Engineer: The target is a GRAS family transcription factor from Trifolium, possibly just one domain: MELKQGSLSVAEYAAKFKELCSFTPHYNTVEAEVDKCVKFDSGLRPDIKQLISLSEIRNFATMVNKSKICDEDGKAKSSHYNMINDQRSSS

The starting design is an 89-residue minibinder: SEAEEIYNALQRLVDAIYAARDASAEERRAIRRRYRAAFRRYADRAVAYLRRNGPEDAYYLRRVLRYAIVVFSDGDEPVDKYYELLKRL

Where do they meet?

Analyst: On a mostly helical target surface, with hydrophobic Leu51, Leu54 and Ile69 and charged Glu56, Lys66 and Asp73. Every structure and outcome here is computed, not measured.

Engineer: Binder residues Ile17 and Phe39 both rest against target Leu54. What does Ile17Leu+Phe39Tyr do?

Analyst: Predicted binding is reduced, and no reliable pose emerges. The altered branching or added hydroxyl may fit poorly around that leucine.

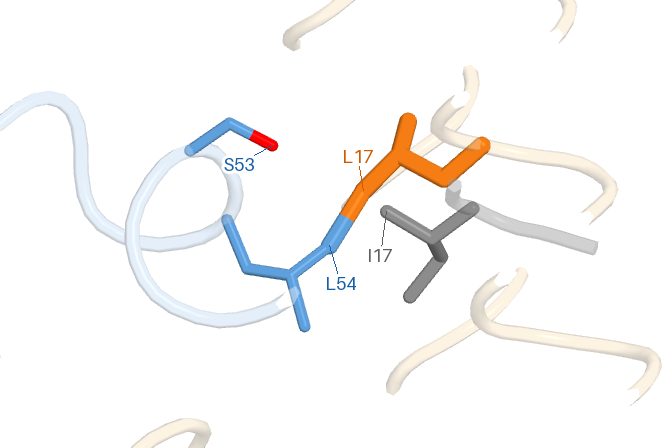
Ile17Leu near target Ser53 and Leu54, with the old side chain gray, the new orange and target residues blue. The close-ups each come from a single predicted structure, whose polar contacts are dashed; some don't hold up in repeat predictions, and the text doesn't count them.

Engineer: And Arg28Gln+Tyr60Glu+Val70Ala+Val71Ala? Only the valines make steady contact: both touch target Leu54, and Val70's backbone hydrogen-bonds to target Lys66.

Analyst: Predicted affinity is lower, with the binder's placement uncertain. Alanines probably cover Leu54 too thinly, though the other replacements may contribute.

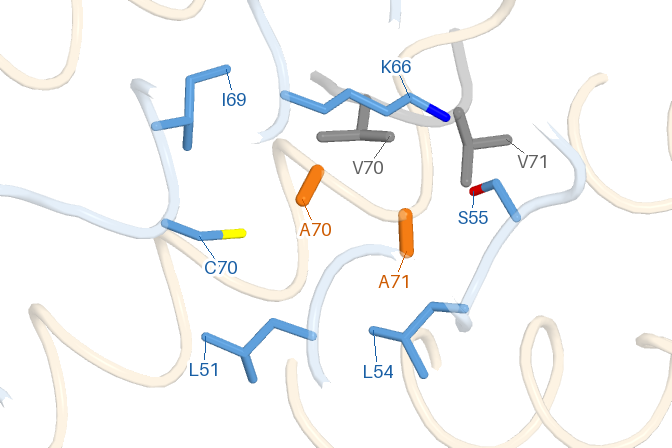
Val70Ala+Val71Ala near target Leu51, Leu54, Lys66 and Ile69.

Engineer: What about Val14Thr+Arg63Phe? Val14 touches target Gln50 and Leu54, while Arg63 forms a salt bridge with target Asp73 beside Lys77.

Analyst: The pair reduces predicted binding and leaves no dependable pose. Threonine adds polarity to a hydrophobic contact and phenylalanine cannot pair with aspartate, so either could be responsible.

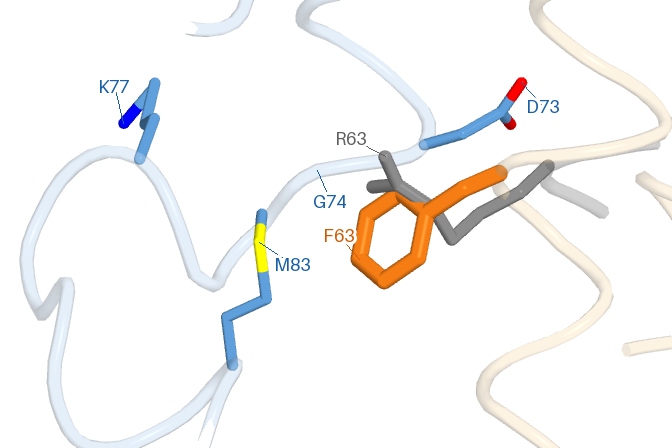
Arg63Phe near target Asp73 and Lys77.

Engineer: Take Asp15Arg+Tyr67Arg+Val71Met+Tyr83Lys. Tyr67 lies against target Leu51 and Val71 against Leu54; Asp15 and Tyr83 only graze the target.

Analyst: Predicted binding is improved, making this the best design so far. Arg67 touches both leucines and bridges to target Asp73, Met71 stays on Leu54, and Arg15 and Lys83 make no steady contact. Arginine's hydrocarbon stem and charged tip plausibly suit this mixed surface, but the credit is shared.

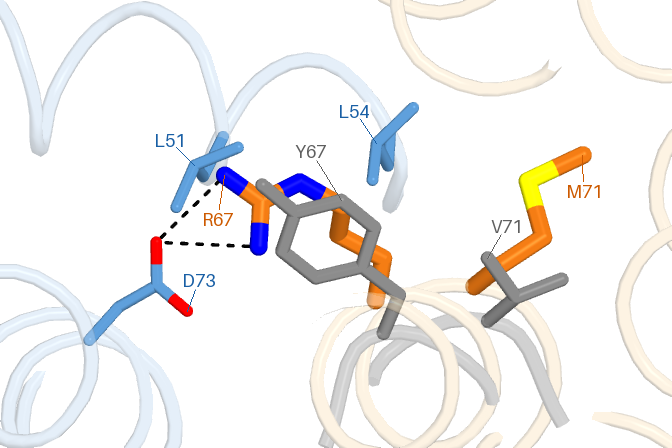
Tyr67Arg+Val71Met near target Leu51, Leu54 and Asp73.

Engineer: In that design, binder Arg29 pairs with target Glu56, and Arg63 with Asp73. How does Arg29Lys+Arg63Lys compare?

Analyst: It has lower predicted affinity. Neither lysine holds a contact, and the binder shifts, forming other salt bridges but pulling its Phe39 off target Leu54. Arginine's reach and broad tip seem to matter beyond charge.

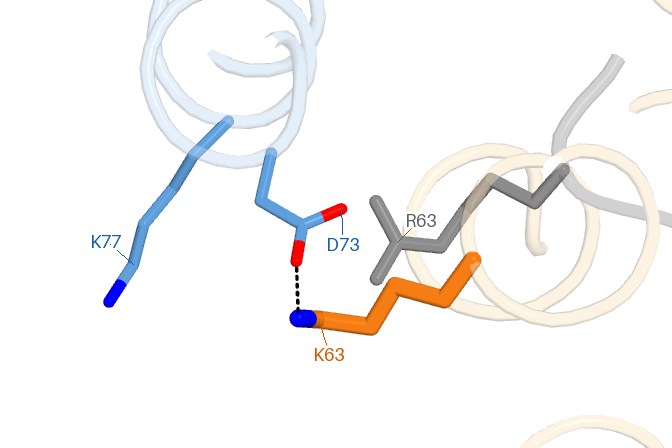
Arg63Lys near target Asp73 and Lys77.

Engineer: Binder Asp76 sits in a loop with no steady target contact. What happens with Asp76Gly?

Analyst: Predicted affinity is higher, and the replacement is kept. Glycine makes no contact either, and binder Asp74 loses its hydrogen bond to target Ser55. The contacts don't explain the gain; perhaps the loop turns more easily.

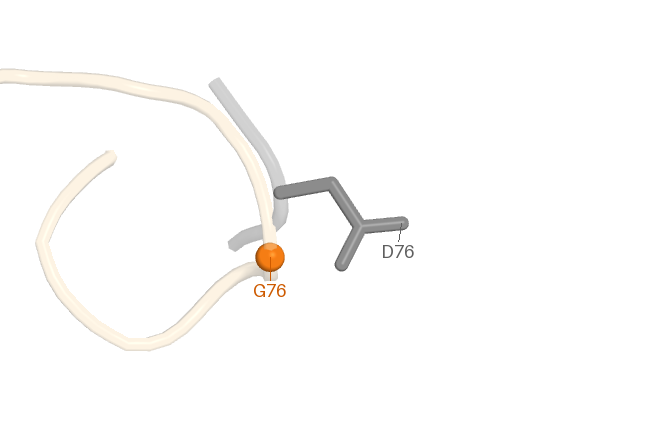
Asp76Gly, with no target residue close enough to draw.

Engineer: And Tyr59Ile? The tyrosine, on the binder's third helix, lies against target Ala76, Lys77 and His80.

Analyst: That reduces predicted binding. Isoleucine loses those contacts, and the salt bridge from binder Arg63 to target Asp73 goes too. The ring probably provides reach and surface that isoleucine lacks.

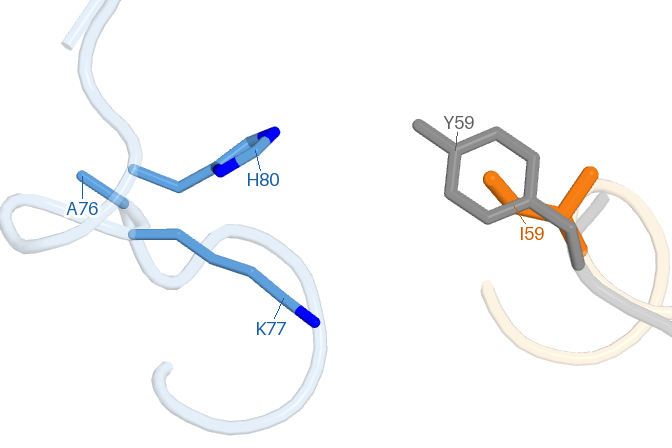
Tyr59Ile near target Ala76, Lys77 and His80.

Engineer: Consider Tyr18Phe+Arg66Phe. Tyr18 touches target Lys49 and Gln50; Arg66 touches target Ile69 and pairs with Asp73.

Analyst: Predicted binding is sharply reduced. Both new rings find contacts, with Phe66 also reaching target Leu51 and Cys70. But the salt bridge disappears, as does binder Val70's hydrogen bond to target Lys66. Extra packing apparently cannot compensate, and the missing tyrosine hydroxyl may also count.

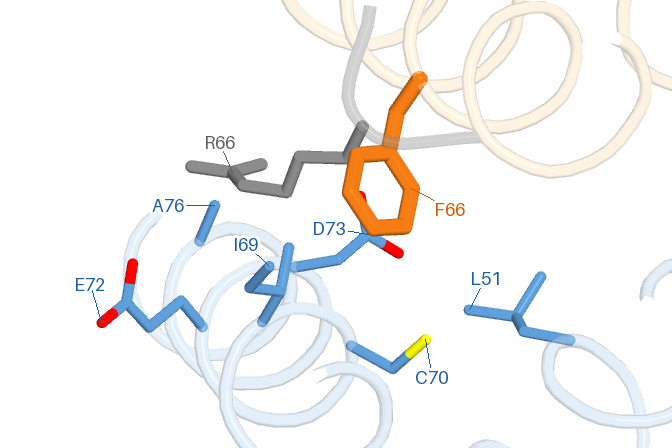
Arg66Phe near target Leu51, Ile69, Cys70 and Asp73.

Engineer: What of Tyr18Ser+Val70Gly? Tyr18 meets target Lys49 and Gln50, while Val70 meets Leu54, Ile69 and, through its backbone, Lys66.

Analyst: Predicted affinity is much lower, with no trustworthy pose. Both replacements remove packing surface, and glycine may loosen the third helix.

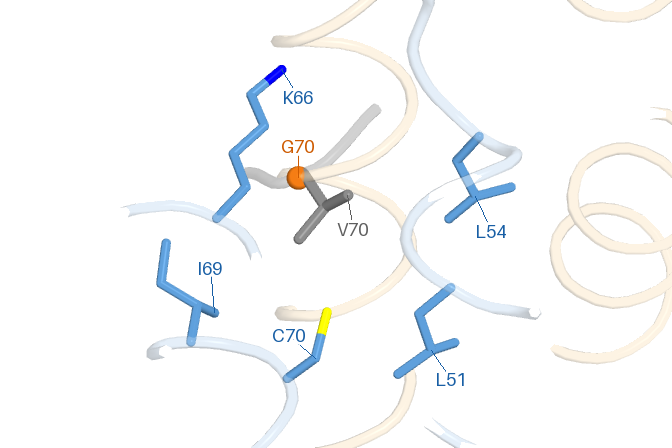
Val70Gly, overlaid on the earlier design's pose, near target Leu54, Lys66 and Ile69.

Engineer: How about Glu56Arg+Arg66Lys+Arg67Tyr+Met71Phe? Binder Glu56 has no steady contact, both arginines pair with target Asp73, and Arg67 and Met71 touch Leu54.

Analyst: This trial greatly reduces predicted binding. The rings still meet target Leu54, but neither the new lysine nor the tyrosine bridges to Asp73, and binder Val70 loses its hydrogen bond. The lost charge pairs are a likely, though not isolated, cause.

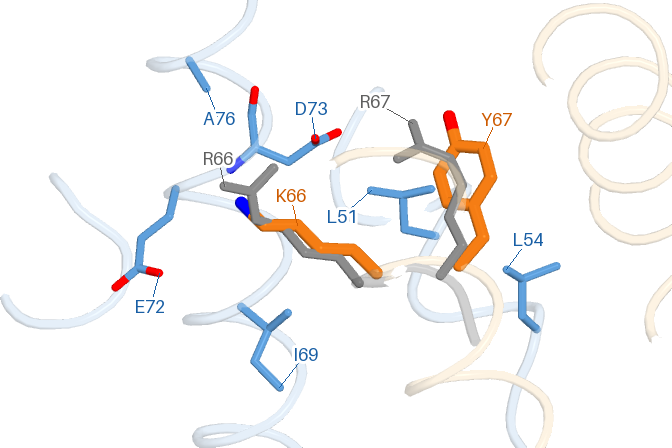
Arg66Lys+Arg67Tyr near target Leu51, Leu54, Ile69 and Asp73.

Engineer: And Arg32Tyr+Arg63Asn? Arg32 hydrogen-bonds to the backbone of target Ser53 and touches Ser55 and Glu56; Arg63 pairs with Asp73.

Analyst: Far lower affinity is predicted, and the pose becomes uncertain. Neutral replacements probably weaken polar anchors on both sides of the site.

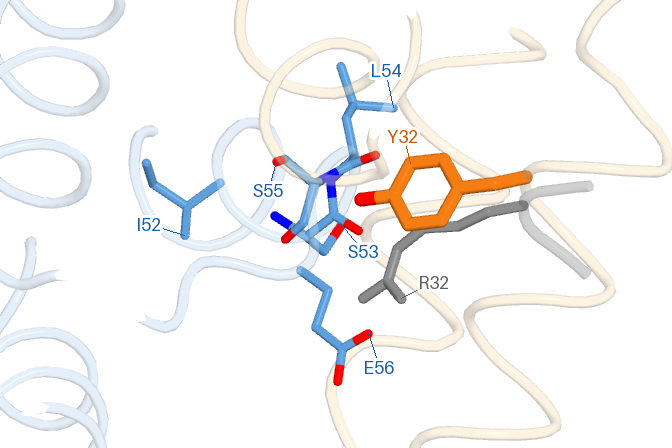
Arg32Tyr, overlaid on the earlier design's pose, near target Ser53, Ser55 and Glu56.

Engineer: What does Phe39Asn do alone? That ring, on the binder's second helix, contacts target Leu54.

Analyst: Predicted binding is greatly reduced, and no convincing pose remains. Together with the tyrosine trial, this suggests a large, wholly nonpolar side chain belongs here, perhaps also supporting the binder's fold.

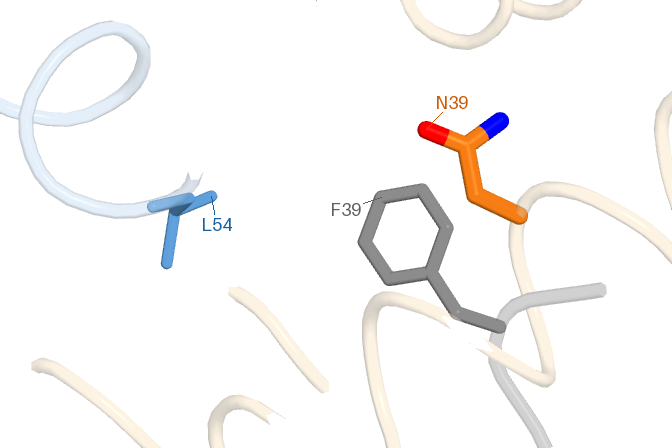
Phe39Asn near target Leu54.

Engineer: Take Arg63Gly+Arg66Ile. Both arginines bridge to target Asp73, with Arg63 also touching Lys77 and Arg66 touching Ile69.

Analyst: Predicted affinity is lower. Glycine only brushes Asp73, while isoleucine touches target Ile69, Glu72 and Asp73 with no charge to offer. Losing those bridges is the likely cost.

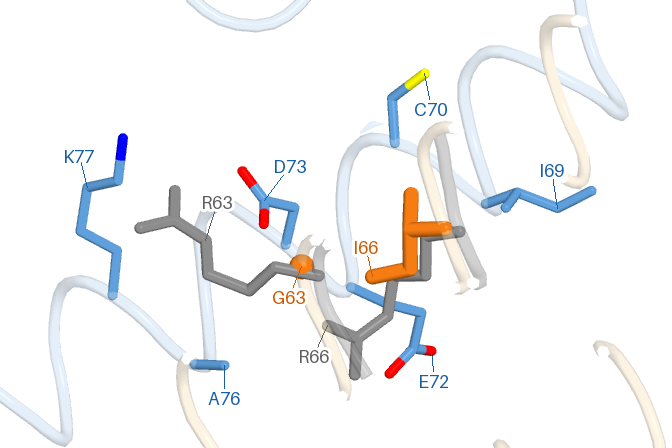
Arg63Gly+Arg66Ile near target Ile69, Glu72, Asp73 and Lys77.

Engineer: And Arg29Lys+Arg66Val, where the arginines pair with target Glu56 and Asp73 respectively?

Analyst: The combination reduces predicted binding. Lys29 again makes no steady contact, and Val66 keeps the packing without the bridge. Binder Arg32 takes over pairing with Glu56, apparently without making up the loss.

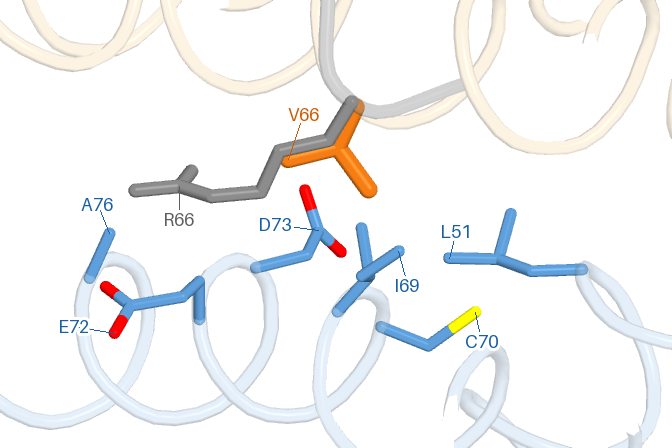
Arg66Val near target Ile69, Glu72 and Asp73.

Engineer: What about Tyr18Phe+Arg29Leu+Arg32Asn+Arg63Val? Tyr18 touches target Lys49 and Gln50, and the arginines engage Glu56, the Ser53 backbone and Asp73 respectively.

Analyst: Predicted affinity is far lower, with no reliable placement. Stripping positive charge opposite the target's acidic residues probably hurts, but no single replacement can be blamed.

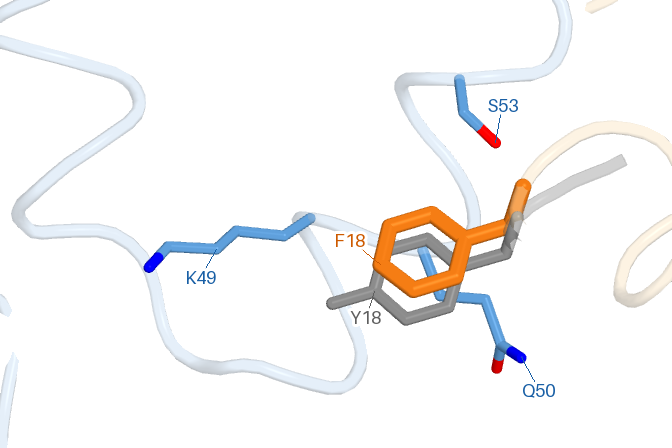
Tyr18Phe near target Lys49, Gln50 and Ser53.

Engineer: Binder Met71 rests on target Leu54. How does Met71Ser fare?

Analyst: Predicted binding is reduced. Serine scarcely reaches Leu54, and binder Ile17 loses touch with it too. A small polar residue likely leaves this hydrophobic cluster incomplete.

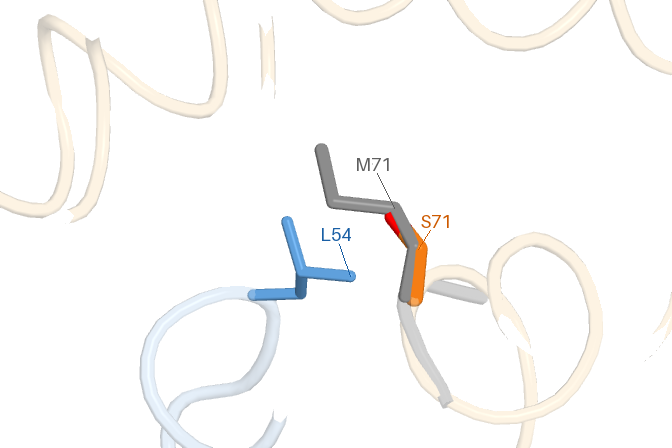
Met71Ser near target Leu54.

Engineer: And Glu5Ala+Arg33Glu, on the binder's first and second helices? Neither old residue steadily touches the target.

Analyst: Predicted binding is improved, so both are kept. Neither new residue makes contact, but binder Val70 now touches target Cys70, and binder Asp74 touches Thr62. The effect looks indirect, and its cause is unclear.

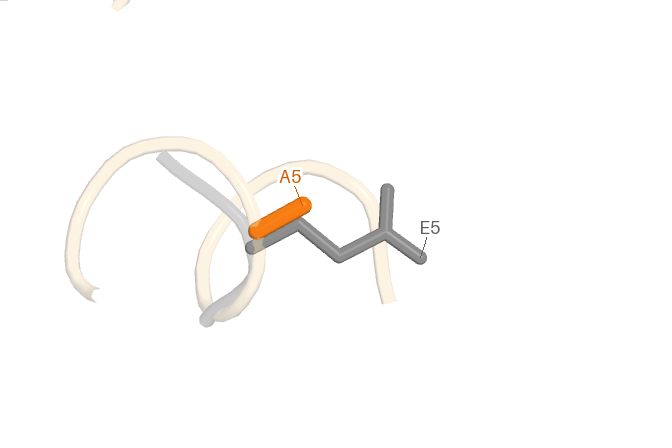
Glu5Ala, with no target residue close enough to draw.

Engineer: Which design is best overall?

Analyst: That one, carrying Glu5Ala+Asp15Arg+Arg33Glu+Tyr67Arg+Val71Met+Asp76Gly+Tyr83Lys. Its modelled interface is confident, and its predicted affinity is much higher than the starting design's.

Its sequence is: SEAEAIYNALQRLVRAIYAARDASAEERRAIRERYRAAFRRYADRAVAYLRRNGPEDAYYLRRVLRRAIVMFSDGGEPVDKYKELLKRL

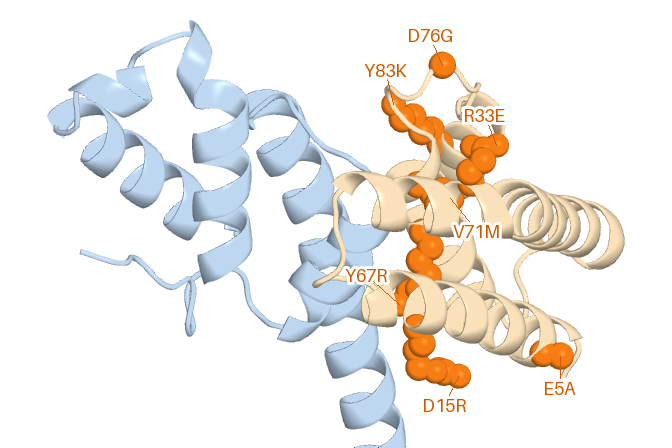
The final complex, with the target pale blue, the binder pale orange and side chains differing from the start as orange spheres.

Engineer: What does this target want from a binder?

Analyst: The predictions favor a hydrophobic cluster around target Leu54, built from binder Val14, Ile17, Phe39, Val70 and Met71, with Val70's backbone bonded to target Lys66. Around it they favor binder arginines: 63, 66 and 67 at target Asp73, 29 at Glu56, and 32 at the Ser53 backbone. Binder Tyr18 covers target Lys49 and Gln50, and Tyr59 covers Lys77 and His80.

They disfavor small or polar residues in the cluster, loss of those tyrosines, and replacement of those arginines, even by lysine. The evidence is clearest for binder positions 39, 59 and 71, each changed alone; the other interface preferences are inferred from combined replacements.